A tyrosine on a surface loop, followed by a glycine with an accessible backbone, marks this site on ribosomal RNA small subunit methyltransferase D from Eubacteriales. Plausible as they may be, all the structures and binding effects here are computed, not measured.

The target: MRVISGSARGMVLETIDGLETRPTTDRVKEALFSMIQNQIYGSVCLDLFSGSGALGIELISRGADQVVFCENNPKAKMIIGKNLKKTNFLEKSLLKGEDVYSFLSTYKGSPFDIVVMDPPYLKGHIKKGLAHLENYNLLCENGIIVVEHDISDVDISEHETAFSLIKTKKYGKIGISIYRR

The starting 72-residue minibinder: MAKLNEEQRRAVAKRLARNYKRALESENPEKQVKETFALLEEVIKLQQEFEDDPEEVRAELIGLFLEEAAKL

Computed backbone of the complex, before any changes:
């Protein structure tokens, strides 16, 4: 897996073998970032279920000011750290090893401009993640939430938050959905 | 980056102004302020590609940045 665009374009990122993660393809990743390109410059971002950190690192490469990475798997967290060193993005990064929902419920910093979520598919994380982001007021007034999901996941439309689904784009069995406050 | 409309230009300027104020209070303000201005310059250059008058675009984005910074 490699950084597609920006200041770290072409750098190869270490990946997580043998974990319950599905690597995002370059096609899906490019589509995701193409849809939000105008929101990235200067943004403070949250990468939930970060895995290897590919999404958050791409945000920094494309001009995000800071990314908070949330990943509780120790092996994945170590890989994020290695990738941040390789790209020289440590100073723009904050790496949290907490469970996503513990992090969201205890976070006391400023709300985020962009939240990206790539959770394990079809396990209720989208509905729960959206609810936590709303309940703890973690999205800026002009902020967006970007979700990579299985196209059949009913959480996309069956959530009980005030976030508005603005766009869903399909890439085979994968969907990219964008929510706004 | 696509062409930004008026609301989007102000939104970017507001984000960068916020980042500038945080940079002034950081552990390494000289470095972080320099990085904020580099991002502002990058946005300006990308938007100039859409305009017949690139100096007008530069003046607008810098003006918006200063306006938003003054509010903080």
């Amino acid at each position: 897996m490699r950084v597609i665009s920006g200041s770290a374009r072409g750098m190869v990122l270490e990946t997580i073998d043998g974990l319950e993660t599905r690597p995002t393809t370059d096609r899906v990743k490019e589509a995701l970032f193409s849809m939000i390109q105008n929101q990235i410059y200067g943004s403070v971002c949250l990468d939930l279920f970060s895995g290897s950190g590919a999404l958050g690192i791409e945000l920094i490469s494309r001009g995000a000011d800071q990314v908070v990475f949330c990943e509780n798997n120790p092996k994945a967290k170590m890989i994020i750290g290695k990738n941040l060193k390789k790209t020289n993005f440590l100073e723009k990064s904050l790496l949290k090893g907490e469970d996503v929902y513990s992090f969201l419920s205890t976070y006391k910093g400023s709300p985020f401009d962009i939240v990206v979520m790539d959770p394990p598919y079809l396990k209720g994380h989208i509905k729960k993640g959206l609810a936590h982001l709303e309940n703890y007021n973690l999205l800026c007034e002009n902020g967006i939430i970007v979700v990579e999901h299985d196209i059949s996941d009913v959480d996309i439309s069956e959530h009980e938050t005030a976030f508005s689904l603005i766009k869903t784009k399909k890439y085979g069995k994968i969907g990219i959905s964008i929510y706004r406050r | 980056m696509a062409k930004l409309n008026e609301e989007q230009r102000r939104a970017v300027a507001k984000r960068l102004a916020r980042n500038y104020k945080r940079a002034l209070e950081s552990e390494n303000p000289e470095k972080q302020v320099k990085e904020t201005f580099a991002l502002l310059e990058e946005v300006i250059k990308l938007q100039q590609e859409f305009e017949d008058d690139p100096e007008e675009v530069r003046a607008e984005l810098i003006g918006l940045f200063l306006e938003e910074a003054a509010k903080l």

The binder's N-terminus lies against target N38. From helix 1, binder R15, R18 and N19 hydrogen-bond to the target backbone at Y41 and G42 and reach target D113 and D65. From helix 2, binder E42, V43 and L46 gather around target Y41. Mutations always refer to the binder.

Against the starting design, the first round's R15→Q, L16→M and L39→Y are predicted to leave a poorer binder. R15 lies across target Q39, G42, S43 and D113 and hydrogen-bonds to the backbone of Y41, while both leucines only graze the target. The variant has no reliable placement, perhaps because glutamine lacks arginine's reach and charge.

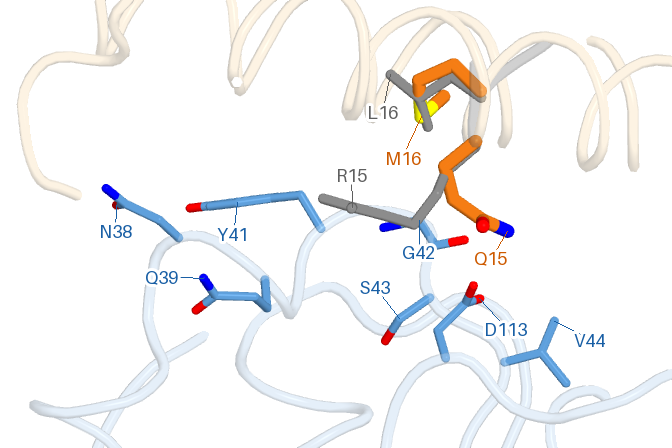
R15→Q and L16→M near target Y41, G42 and D113, with old side chains gray, new ones orange and target residues blue, as in all close-ups. The close-ups each come from a single predicted structure, whose polar contacts are dashed; a bond that most other predictions lack is treated as absent in the text.

With R15→A and L16→Q, predicted binding comes out weaker. Alanine gives up the arginine's hydrogen-bonding group, and glutamine puts a polar side chain beside target G42. Either could explain why the model cannot dock it convincingly.

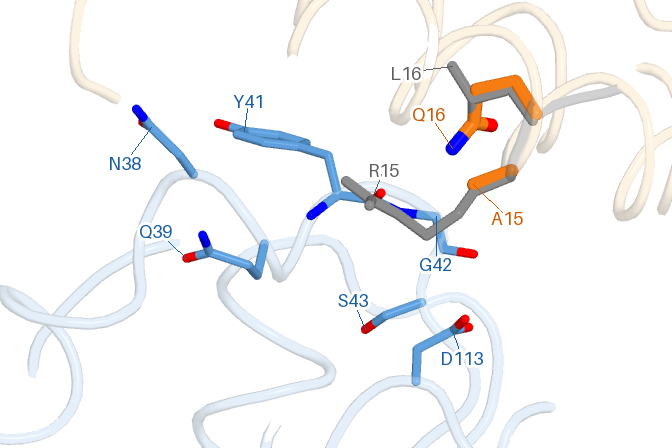
R15→A and L16→Q beside target Q39, G42 and D113.

According to the structural model, M1→I, L39→M and V43→N decrease binding. M1 and V43 rest on target Y41, and L39 brushes it. The new arrangement is uncertain, but asparagine is a poor substitute for valine against an aromatic ring.

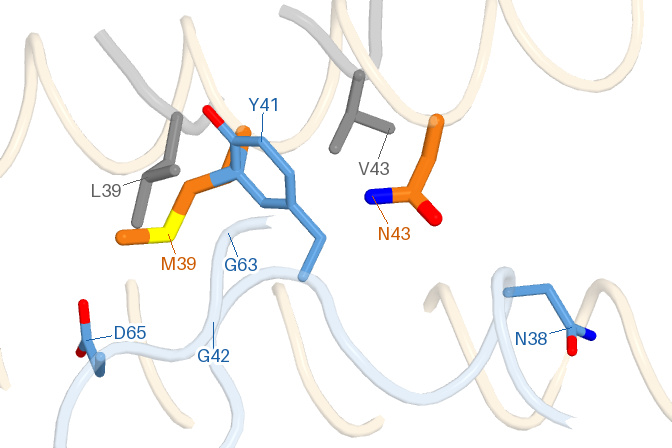
L39→M and V43→N around target Y41 and G42.

Predicted affinity following A2→F, K31→Y and E35→L turns out lower, with no dependable pose. Removing E35 should relieve repulsion from target E91, but K31's salt bridge to that residue goes too. Phenylalanine may also crowd the spot where A2's backbone bonds to target N38.

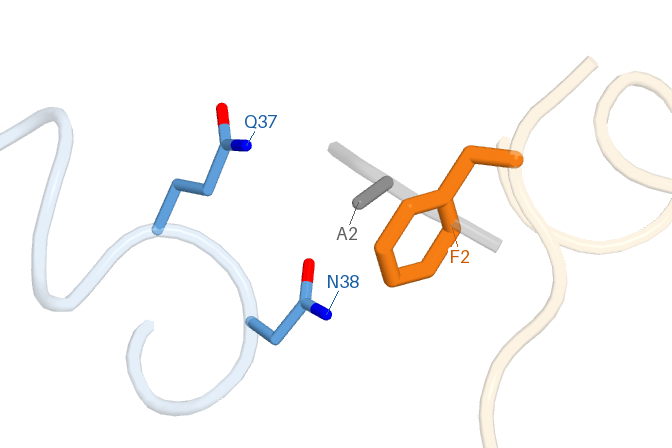
A2→F next to target Q37 and N38.

K14→R, R22→Q and E42→I probably impair binding, the model suggests. K14 pairs with target E141, R22 skims target V44, and E42 hydrogen-bonds to target Y41. With the complex unresolved, the responsible mutation is unclear.

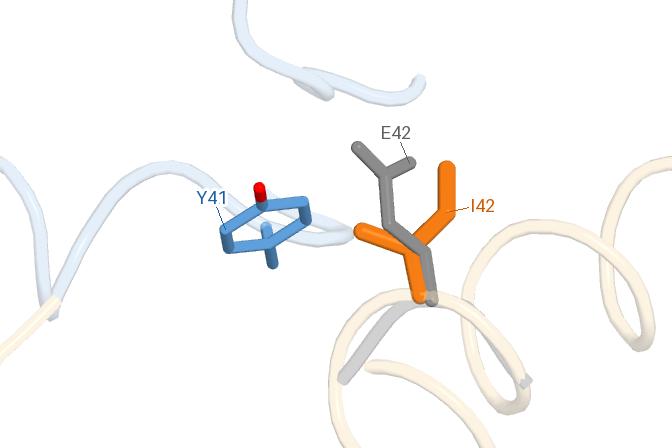
E42→I beside target Y41.

Against the running best, still the starting design, F37→L and E42→V are predicted to make a better binder. Valine loses the hydrogen bond to target Y41 but stays against the ring, so that bond looks dispensable, and a small nonpolar neighbor may suit the tyrosine. Position 37 makes no lasting target contact either way, though it could act through the fold. Both mutations carry forward.

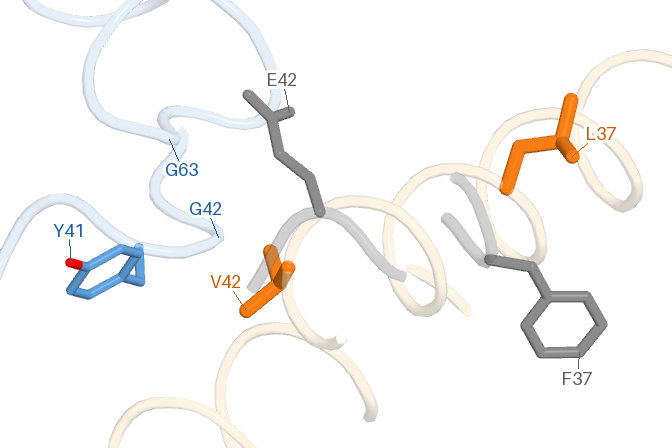
E42→V and F37→L, with target Y41, G42 and G63.

With L4→M and N19→Q, predicted binding comes out much weaker than for the running best. L4 nestles against target N38 and Y41, and N19 hydrogen-bonds to target D65 and the G42 backbone. Both replacements keep the chemistry but change the shape, and the model no longer settles on a pose.

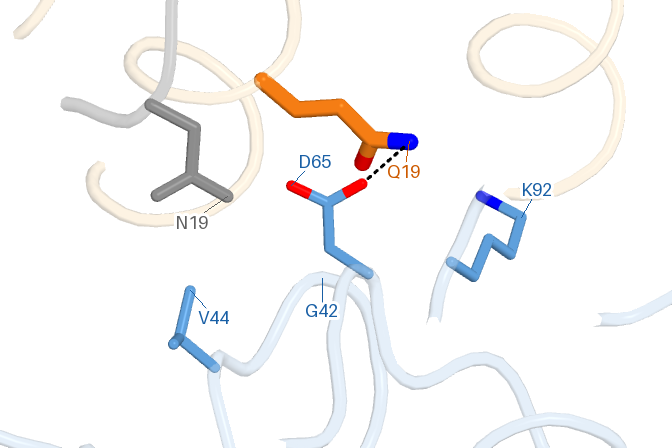
N19→Q near target G42 and D65.

In the structural model, Q8→L, N19→D and E41→R sharply decrease binding. Q8 leans on target N38, and binder E41 forms a salt bridge with target K92. No trustworthy pose emerges, but electrostatics offers a likely reason: aspartate would face target D65, and arginine would face K92.

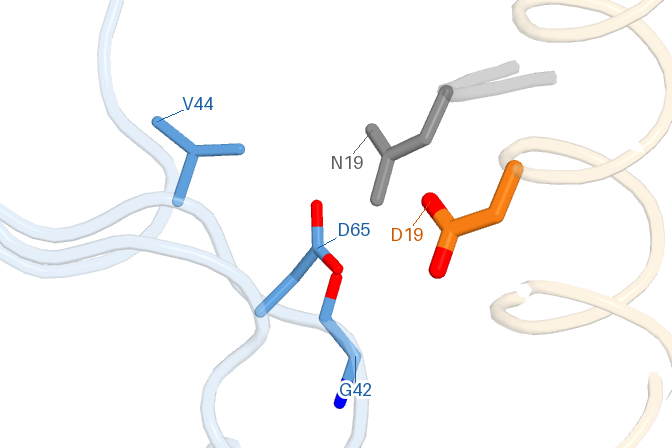
N19→D near target G42, V44 and D65.

Computed affinity following Q8→H, K45→N and L46→V turns out lower. Histidine only brushes target N38 and Q39, asparagine loses the lysine's faint contacts around target R62, and valine falls short of target Y41. The interface thins in several places, and no single loss can be blamed.

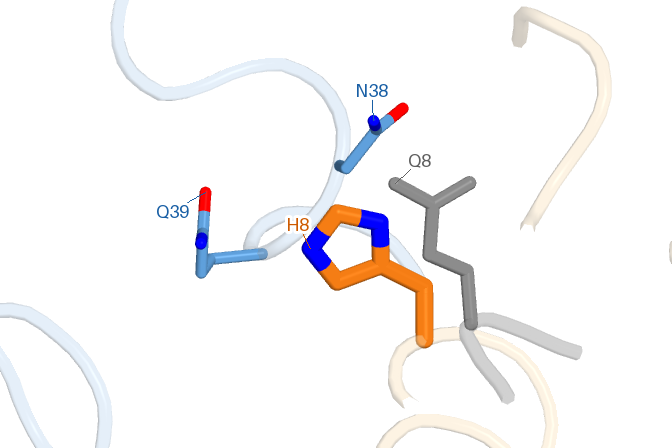
Q8→H beside target N38 and Q39.

E35→V, V42→R and K45→H probably impair binding, going by the model. Valine removes an acid near target D65, arginine still lies against target Y41, and histidine gives up the lysine's glancing contacts. These contacts hardly explain the decline, though a charged side chain may suit the ring less than valine does.

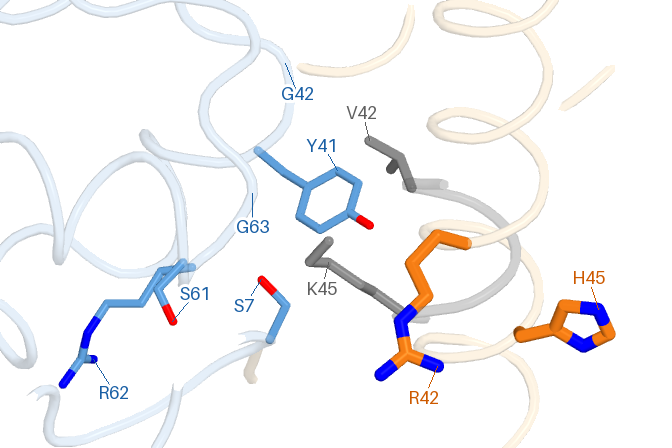
V42→R and K45→H, with target Y41, R62 and G63.

Against the running best, A11→N, N19→Q and L46→S are predicted to give a far better binder. Asparagine just reaches target N142, Q19 trades N19's hydrogen bonds for simple contact with target D65, and serine lets go of target Y41. The local losses come with a shift of the whole binder: M1 now meets target N38, R15 gains a hydrogen bond to the target's Q39 backbone, and R22 forms a salt bridge with D65. That reseating probably explains the gain. N19→Q fared badly alongside L4→M, so its value may depend on its company. All three mutations are kept.

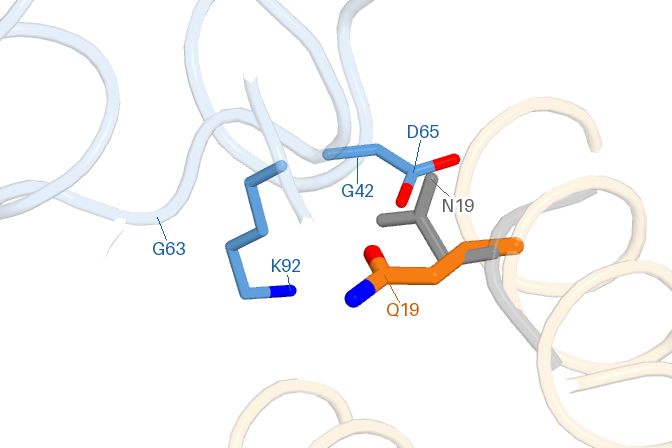
N19→Q with target G42, G63, D65 and K92.

With A2→N, R15→L and Q19→M, predicted binding comes out much weaker, and the placement is unreliable. R15 now hydrogen-bonds to the target backbone at N38, Q39 and Y41, which a leucine side chain cannot do. The other mutations may disturb A2's backbone bond to target N38 and Q19's fit against target D65.

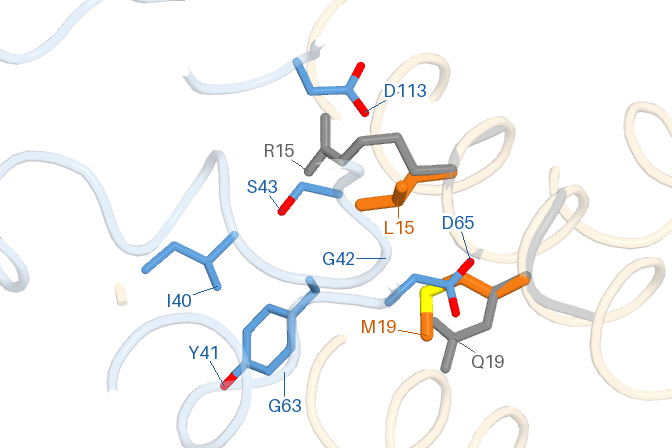
R15→L and Q19→M near target Y41, D65 and D113.

According to the structural model, L16→F, R22→L and L39→Q greatly decrease binding. In the shifted pose both leucines press against target Y41, and R22 pairs with target D65. The variant cannot be placed with confidence, plausibly because it adds bulk and polarity around the ring while deleting the salt bridge.

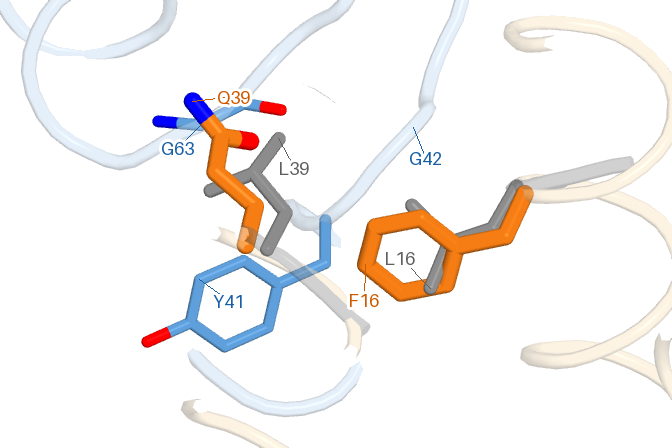
L39→Q and L16→F around target Y41, G42 and G63.

Predicted affinity following R22→K and A38→K turns out lower. Lysine 22 keeps the salt bridge to target D65, losing the arginine's contact with target Q66 and its unfavorable closeness to target K92. Position 38 stays clear of the target, and binder E35 no longer sits close to target E91. The contacts leave the decline largely unexplained.

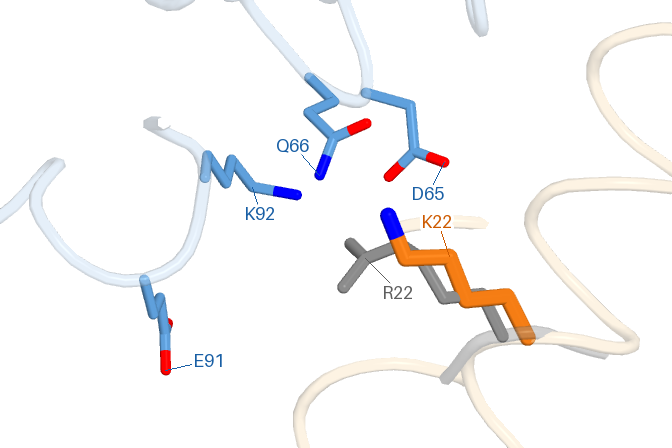
R22→K with target D65, Q66, E91 and K92.

Q8→E, R22→K and Q48→E probably improve binding, by the model's account. Where Q8 had no persistent contact in this pose, E8 lies against target N38 and hydrogen-bonds to it. K22 again pairs with target D65, and position 48 stays off the target. The backbones of binder A2 and K3 gain hydrogen bonds to target Q37 and N38, respectively, and N11 settles against target N142. Binder L39 loses touch with target G63, and E35 again parts from E91. Since R22→K also appears in the preceding round, the firmer hold around N38 is the likelier explanation. This becomes the running best.

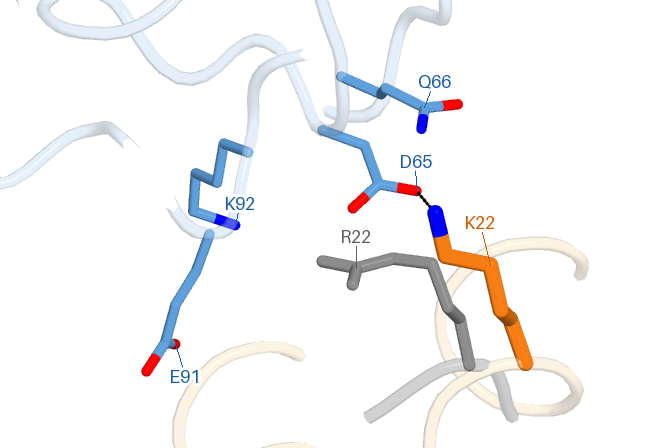
R22→K beside target D65, Q66, E91 and K92.

Against the running best, N11→K and R15→L are predicted to leave a far poorer binder, with no credible pose. N11 hydrogen-bonds to target N142, a fit the longer lysine may miss, and leucine again strips out R15's bonds to the target backbone.

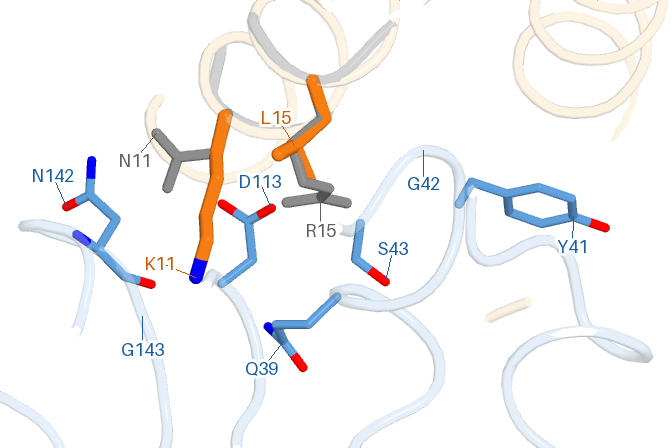
R15→L and N11→K near target Y41, D113 and N142.

The best design overall carries Q8→E, A11→N, N19→Q, R22→K, F37→L, E42→V, L46→S and Q48→E. It is predicted to bind far better than the start, through a confidently modelled interface.

Its sequence: MAKLNEEERRNVAKRLARQYKKALESENPEKQVKETLALLEVVIKSQEEFEDDPEEVRAELIGLFLEEAAKL

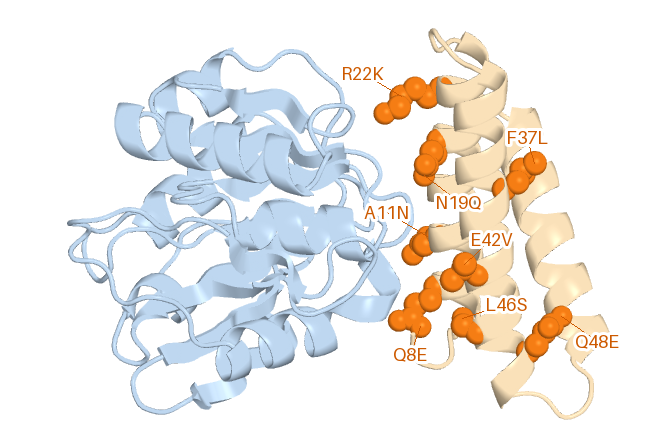
The final complex, with the target pale blue, the binder pale orange and side chains that differ from the start as orange spheres.

The predictions favor a binder with arginine at position 15, bonding to the target backbone at N38, Q39 and Y41. Every variant lacking it fares worse, although each carries other mutations too. Target Y41 is best surrounded by modest nonpolar side chains, here binder M1, L39, V42 and V43, while leucine at 46 is dispensable. Target N38 suits the binder's N-terminal backbone, with alanine at 2, leucine at 4 and a hydrogen-bonding glutamate at 8.

Around these, the favored design matches charges, with binder R18 to target D113, K22 to D65 and E7 to R180. It also sets the neutral amides of binder N11 and Q19 against target N142 and D65, respectively. The predictions argue against shortening R15, putting bulky or polar residues at binder positions 39 and 43, or placing like charges opposite target D65 and K92.